Client: A glutamate lies near two histidines and an aspartate at the site on my target, a JAB domain-containing protein from Pseudomonadota. My binder is a nanobody, numbered sequentially along its chain.

Target: MMSFQLAAKQHALEQAPKESCGIVVNDEYYPCLNIADTPEDNFSIHPKDFLRARSKGKLQYIVHSHPLGQPVSEPDIIACKNTKIKWYIYLNTTDEWLIINP

Starting binder: QVQLVESGGGLVQPGGSLRLSCAASGFTISTAYMGWYRQAPGKQRELVARFDRGSVTKYADSVKGRFTISGDNAKNTVYLQMNSLKPEDTAVYYCNAFLVPPGVPYSRENYWGQGTQVTVSS

Computed backbone of the complex, before any changes:
């Protein structure tokens, strides 16, 4: 398990039952505030957190969590393709990682 | 508050046509990815058609050439024109929106309407 996954897992456990979200820049996880209106079912990365993290280097991955272990949804797949960036999803209930390629 | 309200469903004979409407409120459809999904009893919800902001539409293979998705920004409404209807098109049809809020990078905000029943039967 990569070091950014350890930090992202900790963030996901702290944010449950809300979805956690963040980005990986230069192999480091940067937690971001989830500003979605319904954060238990959705995520939206706070723009200031995103800009602060992105300023530190190369944006590599988007990371979010499914607190109830929900499988990858079609909305996640579509959103990932639209971003053209690989997504990592942590499943809190099973302690598993899912990966969506754009 | 985001709302999607479907209408236009009903009972129709095979070969008939229906036009579904999805009136959106709480956001502007030009800032979102809009789509139609359907769910028959005991089956998983499936994509029927998707209207991308970049003018790319996608259709399920089973509906290509028969169904057309379109939008009217002035009415904040998305439509599904369904022609040459078949019994296998019988399902509850749901409007879907993925919101891309202005100034918010990278999100997955997904909203569904209540559904409208389409029944194709002789």
């Amino acid at each position: 398990m990569m070091s950014f996954q350890l930090a992202a897992k900790q963030h996901a456990l702290e944010q449950a039952p809300k979805e956690s979200c963040g980005i990986v820049v230069n192999d480091e996880y940067y937690p971001c505030l989830n500003i979605a209106d319904t954060p238990e079912d959705n995520f939206s990365i706070h723009p200031k957190d995103f800009l602060r993290a992105r300023s530190k280097g190369k944006l590599q991955y988007i990371v979010h969590s499914h607190p109830l272990g929900q499988p990858v949804s079609e909305p996640d797949i579509i959103a990932c393709k639209n971003t053209k960036i690989k997504w990592y999803i942590y499943l809190n209930t099973t302690d598993e990682w899912l990966i969506i390629n754009p | 508050q985001v709302q999607l309200v479907e209408s236009g469903g009903g009972l129709v004979q095979p070969g008939g046509s229906l036009r579904l409407s999805c009136a959106a409120s709480g956001f502007t459809i030009s800032t979102a990815y809009m789509g139609w999904y359907r769910q028959a009893p005991g089956k998983q919800r499936e994509l029927v058609a998707r209207f991308d902001r970049g003018s790319v539409t996608k259709y399920a293979d089973s509906v290509k050439g028969r169904f057309t998705i379109s939008g009217d920004n002035a009415k904040n409404t998305v439509y599904l024109q369904m022609n040459s209807l078949k019994p296998e098109d019988t399902a509850v049809y749901y409007c879907n929106a993925f919101l891309v809020p202005p100034g918010v990078p990278y999100s997955r905000e997904n909203y569904w309407g209540q559904g409208t029943q389409v029944t194709v039967s002789s």

Consultant: That glutamate is the target's E19, accompanied by H64, H66 and D76. Nearby are a loop running through N42, F43, S44 and I45, and helices carrying F50 and I78. Every structure I describe, and every gain, loss or tie, is a computational estimate rather than a measurement. Each round is compared with the reference, the best design so far.

Client: Is complex formation predicted to be favoured or disfavoured by R50E/R108P?

Consultant: Disfavoured, and the variant has no reliable pose. In the reference, the binder's R50 in CDR2 rests against target I78. Its R108 in CDR3 forms salt bridges with target E19 and D76, and hydrogen bonds with N42, H64, H66 and the backbones of D41 and F43. Proline has neither the charge nor a backbone NH to donate, a likely cause, though R50E may contribute.

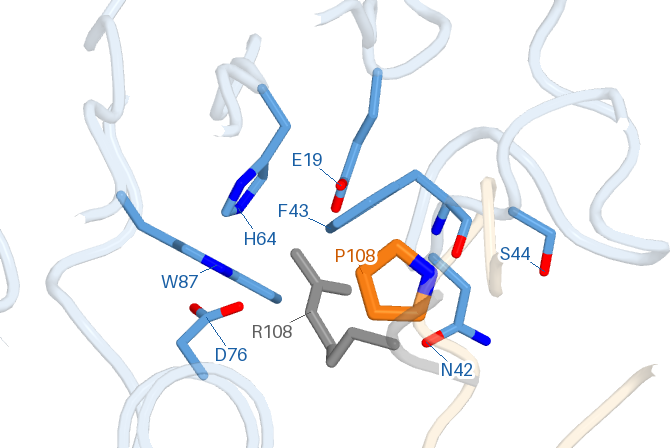
R108P laid onto the earlier pose near target E19, H64 and D76, with the old side chain gray, the new one orange and target residues blue. These views use one predicted model apiece and draw its polar contacts as dashes; the description keeps to bonds found in a majority of the models.

Client: Good or bad for predicted binding: Y106M/S107L?

Consultant: Bad, with no dependable pose to inspect. The binder's Y106 pairs its backbone with target I45 and nestles among F50, L59, I62, T83 and I85, while its S107 lies against target S44. Methionine may fill that hydrophobic patch poorly, or leucine may crowd the loop; the pair cannot tell us which.

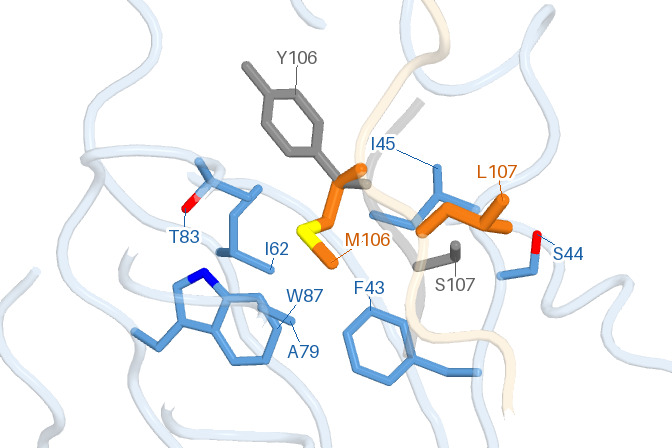
Y106M/S107L with target S44, I45, I62 and T83.

Client: Is the E109G variant expected to bind more tightly than the reference?

Consultant: No, predicted binding is weaker, and its placement is uncertain. The binder's E109 touches target A36, N42 and S44, hydrogen bonding with the last. Glycine removes the side chain and makes CDR3 more flexible, and either effect could explain the loss.

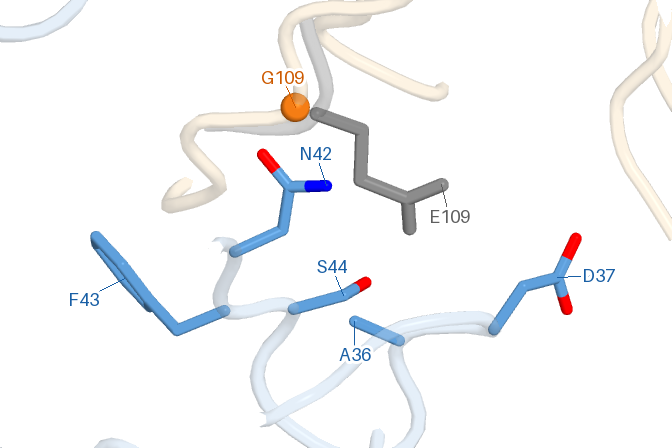
E109G beside target A36, N42 and S44.

Client: Does F98Y/S107A impair modelled binding?

Consultant: No, it is left about intact, and the reference stays. At the base of CDR3, the ring at 98 shifts from target P75 and I78 to I78 and A79. The binder's A107 still meets target S44, suggesting that the serine hydroxyl is dispensable.

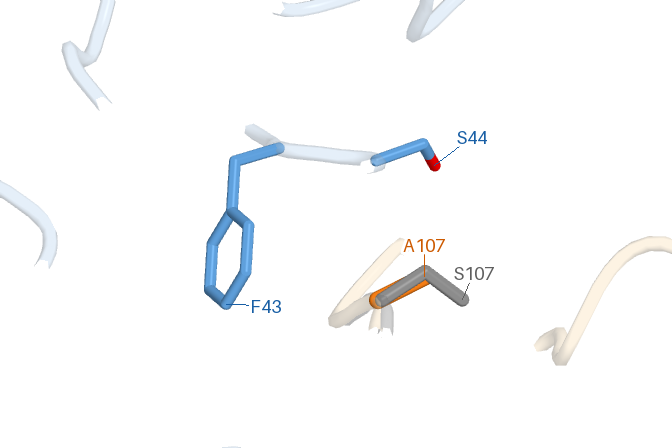
S107A next to target F43 and S44.

Client: Is predicted binding worse or better with S107V/R108E?

Consultant: Worse, and no convincing complex emerges. Glutamate would bring negative charge toward target E19 and D76, which attract the arginine. Repulsion is a reasonable inference, but the branched valine beside target S44 could also hurt.

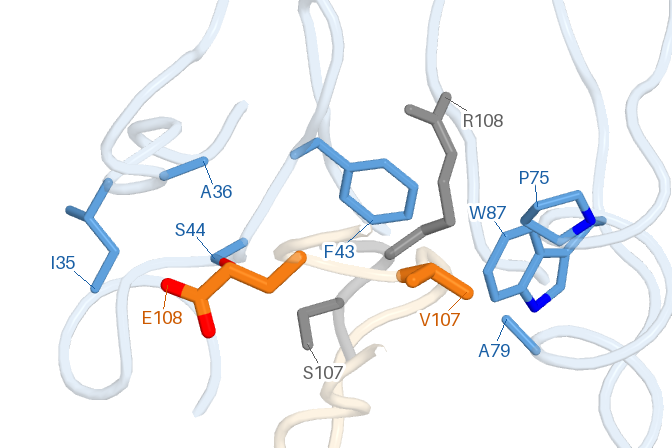
S107V/R108E laid onto the earlier pose near target F43, S44 and P75.

Client: Would the predictions prefer G103M/R108E over the reference?

Consultant: No, the reference is expected to bind better, and the variant's pose is unresolved. The binder's G103 only grazes target P47, though glycine may help CDR3 turn. Two losing pairs now share R108E, which points toward the charge reversal without isolating it.

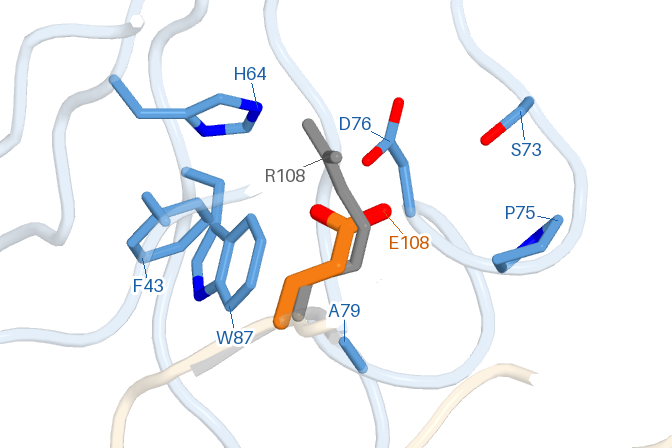
R108E among target F43, H64, D76 and W87.

Client: Do the predictions favour or disfavour complex formation with Y33R/Y111F?

Consultant: They disfavour it, and give no trustworthy pose. The binder's Y33 in CDR1 brushes target N82, and its Y111 in CDR3 brushes target D37 and T38. Such faint contacts don't explain the loss.

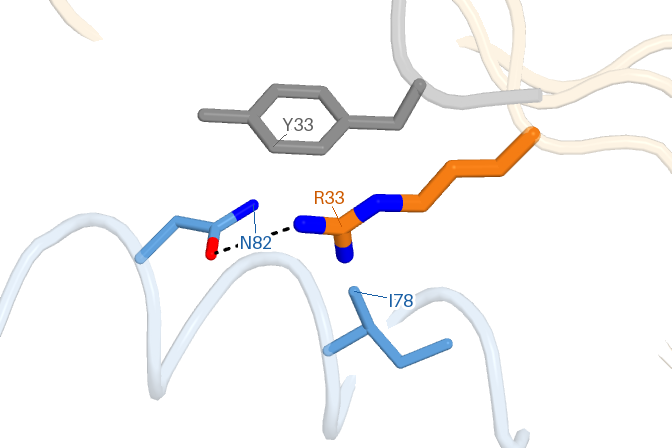
Y33R near target I78 and N82.

Client: Is P105L good or bad for computed binding?

Consultant: Good, so it becomes the reference. The binder's proline lies against target P47 and F50, whereas the leucine only skims target T83. The contacts don't account for the gain; perhaps removing proline's backbone constraint lets CDR3 settle better.

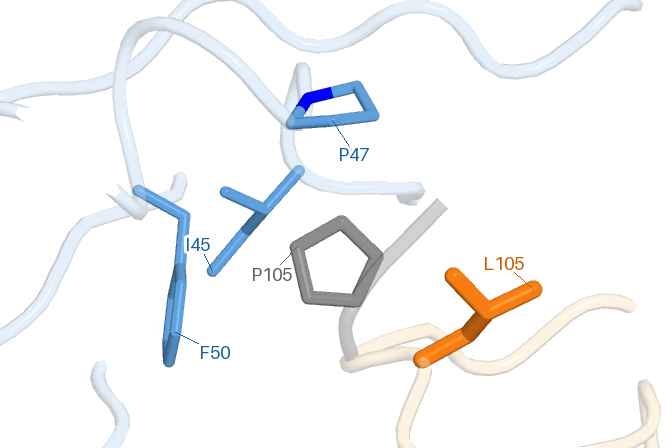
P105L with target I45, P47 and F50.

Client: Does Y106V/N110T bind more tightly in the model?

Consultant: Yes, predicted binding is tighter, and both mutations carry forward. The binder's V106 keeps the backbone bond to target I45 and the contacts with F50, I62 and T83, trading I85 for F43. Its T110, like the asparagine, bonds through its backbone to target N42 and touches P75. Elsewhere, binder Y37, R50 and L105 pick up target E74, I78 and F50, respectively. Branched residues may suit this extended stretch, but neither mutation earns the credit alone.

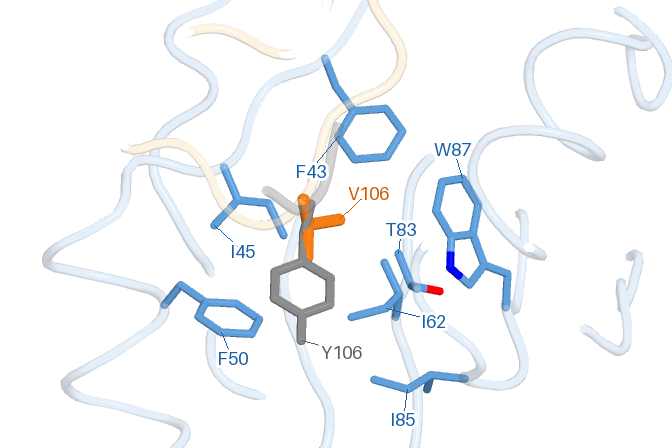
Y106V among target F43, I45, F50, I62 and T83.

Client: Is F98I/V104I predicted to impair binding?

Consultant: No, it improves predicted binding and gives a new reference. Position 98 moves from target I78 and A79 to P75 and I78. The binder's V104 has only glancing contacts, but I104 settles against target F50 and L51, a suitably nonpolar surface. A close approach of like charges, binder E109 and target D37, also disappears. Any of these may help.

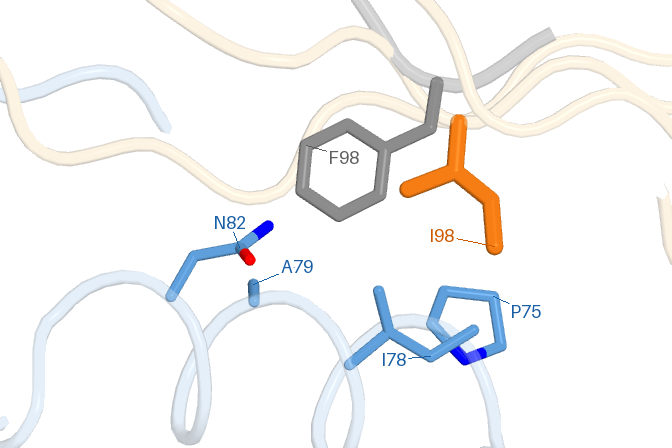
F98I beside target P75, I78 and A79.

Client: Does computed binding get worse or better with I98L/R108Y?

Consultant: Much worse. The binder's Y108 keeps the backbone bond to target F43 and finds a hydrogen bond to S73, but loses both salt bridges and the bonds to D41, N42, H64 and H66. Its L98 exchanges target P75 for A79, and its T110 also leaves P75. The lost polar network is the likelier cause, since a neutral ring cannot offset the site's negative charge.

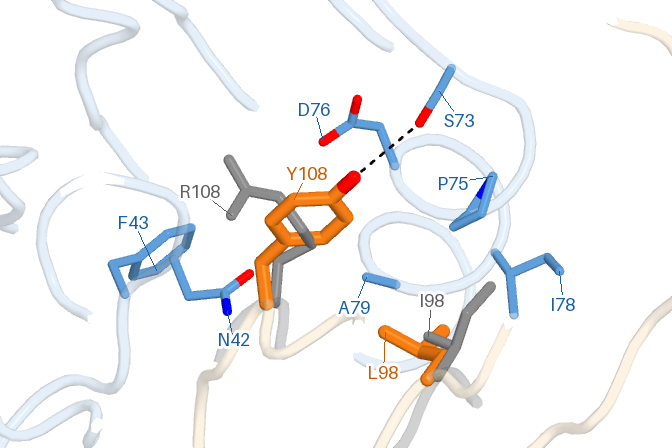
I98L/R108Y with target F43, S73, P75, D76 and I78.

Client: Would V106I be preferred over the reference for engaging the target?

Consultant: No, neither is predicted to bind better, so valine stays. Isoleucine retains the backbone bond to target I45 and the contacts with F50, I62 and T83, though not F43. The patch seems to accept either branched side chain.

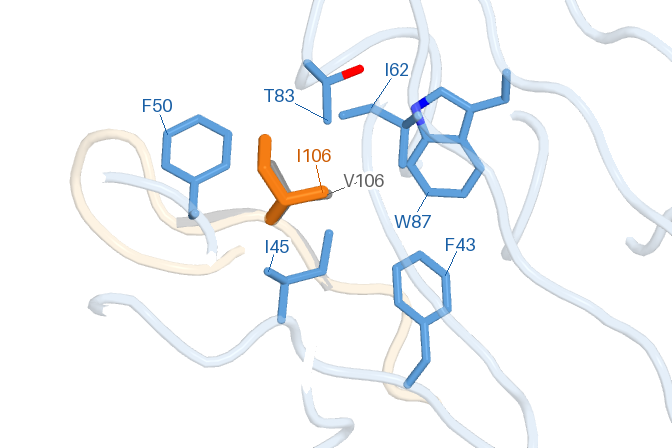
V106I surrounded by target F43, I45, F50 and I62.

Client: Is the modelled complex favoured or disfavoured by I98M/L105F?

Consultant: Favoured, and this is now the reference. The binder's flexible M98 spans target P75, I78 and A79, adding the last. Its L105 touches only target P47 by this stage, while F105 reaches F50 and L51 too. Broader nonpolar coverage plausibly explains the gain, though the two shares can't be separated.

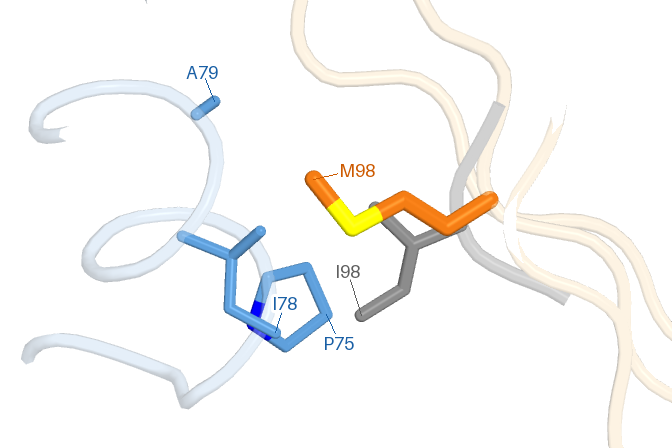
I98M against target P75, I78 and A79.

Client: Good or bad for predicted binding: M98I/V100D?

Consultant: Neither, so the reference holds. The binder's I98 gives up target A79, and D100 lightly meets target N82, where valine has no lasting contact. Binder F105 loses target F50 and L51, and V106 loses F43. Meanwhile binder Y33 gains target N82, and binder Y37 and L47 engage target E74. These shifts may cancel out.

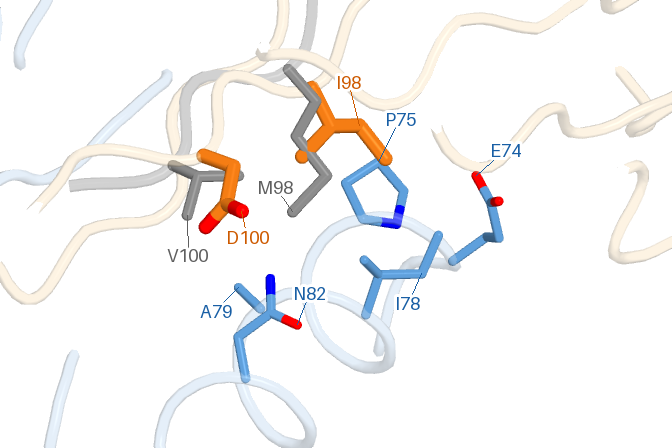
M98I/V100D near target E74, P75, I78 and N82.

Client: Is S107L/R108A expected to bind more tightly than the reference?

Consultant: No, predicted binding is far weaker, with no credible pose. Alanine is too short to reach target E19 and D76, or to fill the arginine's space beside F43 and W87. Leucine next to target S44 may add to the damage, having appeared in an earlier losing pair.

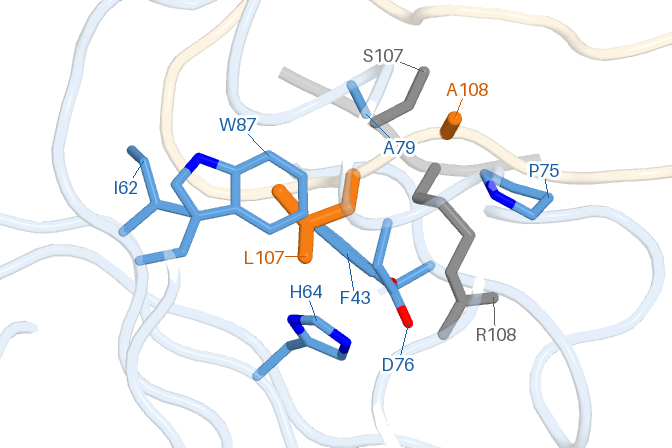
S107L/R108A laid onto the earlier pose near target F43, H64, D76 and W87.

Client: Does I104S/Y111L impair computed binding?

Consultant: Yes, severely. The binder's I104 leans on target F50, while the small, polar serine merely grazes S44. Its Y111 lies against target D37, but leucine finds no stable partner. Binder R108 also loses target W87. Losing support on both sides of the central CDR3 stretch may be the reason.

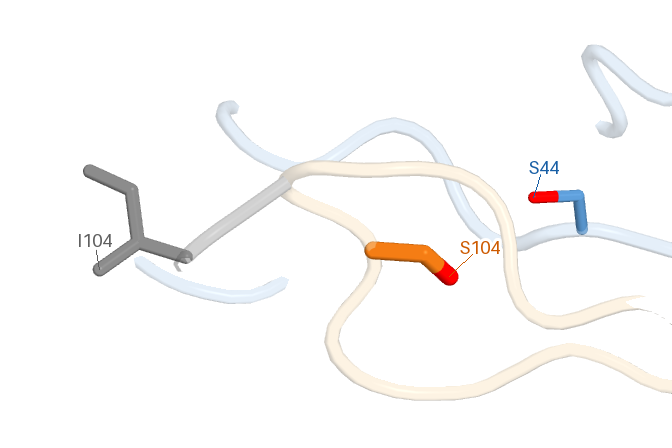
I104S near target S44, with the old binder laid onto the new pose.

Client: Is predicted binding worse or better with F105Q/T110I?

Consultant: Far worse. The binder's Q105 keeps target P47 but lets go of F50 and L51, which suit a ring better than a polar amide. Its I110 retains target N42 and P75 and adds D76, placing a nonpolar group by a charge. Either change could be costly.

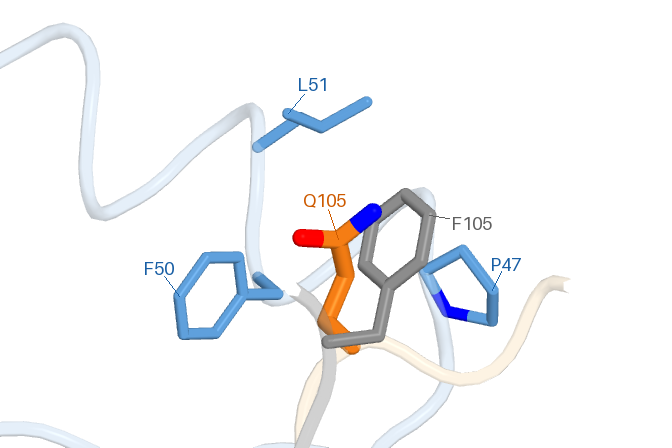
F105Q facing target P47, F50 and L51.

Client: Would the predictions prefer V100D over the reference?

Consultant: No, the reference is expected to bind far better. Neither residue at this CDR3 position holds a steady target contact, so the contacts offer no explanation. The same mutation is tolerated alongside M98I, so its effect apparently depends on context, perhaps through loop shape.

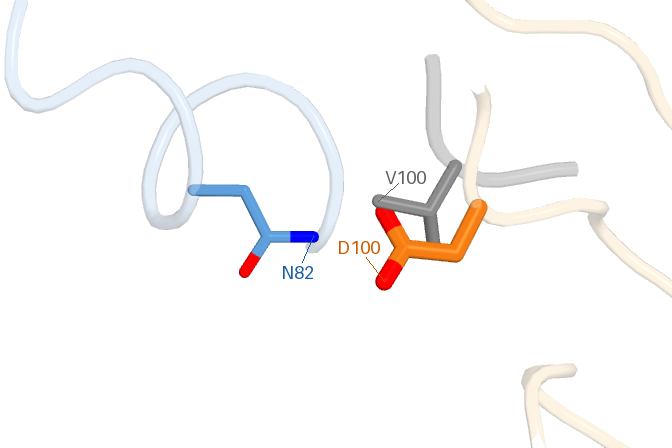
V100D near target N82.

Client: Which design comes out best overall?

Consultant: The one carrying F98M/V104I/P105F/Y106V/N110T. Its modelled interface is confident, and it is predicted to bind far better than the starting nanobody.

Final binder: QVQLVESGGGLVQPGGSLRLSCAASGFTISTAYMGWYRQAPGKQRELVARFDRGSVTKYADSVKGRFTISGDNAKNTVYLQMNSLKPEDTAVYYCNAMLVPPGIFVSRETYWGQGTQVTVSS

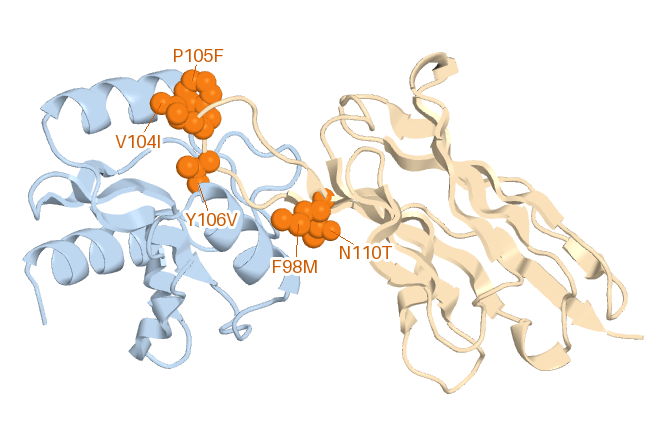
The whole final complex, with the target pale blue, the binder pale orange and side chains that differ from the start as orange spheres.

Client: So what does this target want from a binder?

Consultant: The predictions favour a CDR3 that runs along target N42 to I45, making backbone hydrogen bonds from binder positions 106, 108 and 110. At its centre they favour arginine at 108, reaching target E19, D76, H64 and H66. Every variant replacing it fares worse, although each carries a second mutation.

Around that anchor they favour nonpolar side chains: isoleucine at 104 and phenylalanine at 105 for the target's P47, F50 and L51 surface, valine or isoleucine at 106 toward target I45 and I62, and methionine or isoleucine at 98 against target P75 and I78. Serine or alanine suits 107, and the favoured design has E109, T110 and Y111 along the target's loops.

They argue against glycine at 109, and against aspartate at 100 alongside M98. Less firmly, since the evidence comes from paired mutations, they discourage removing the positive charge at 108, adding bulk at 107, and putting polar side chains at 104 or 105.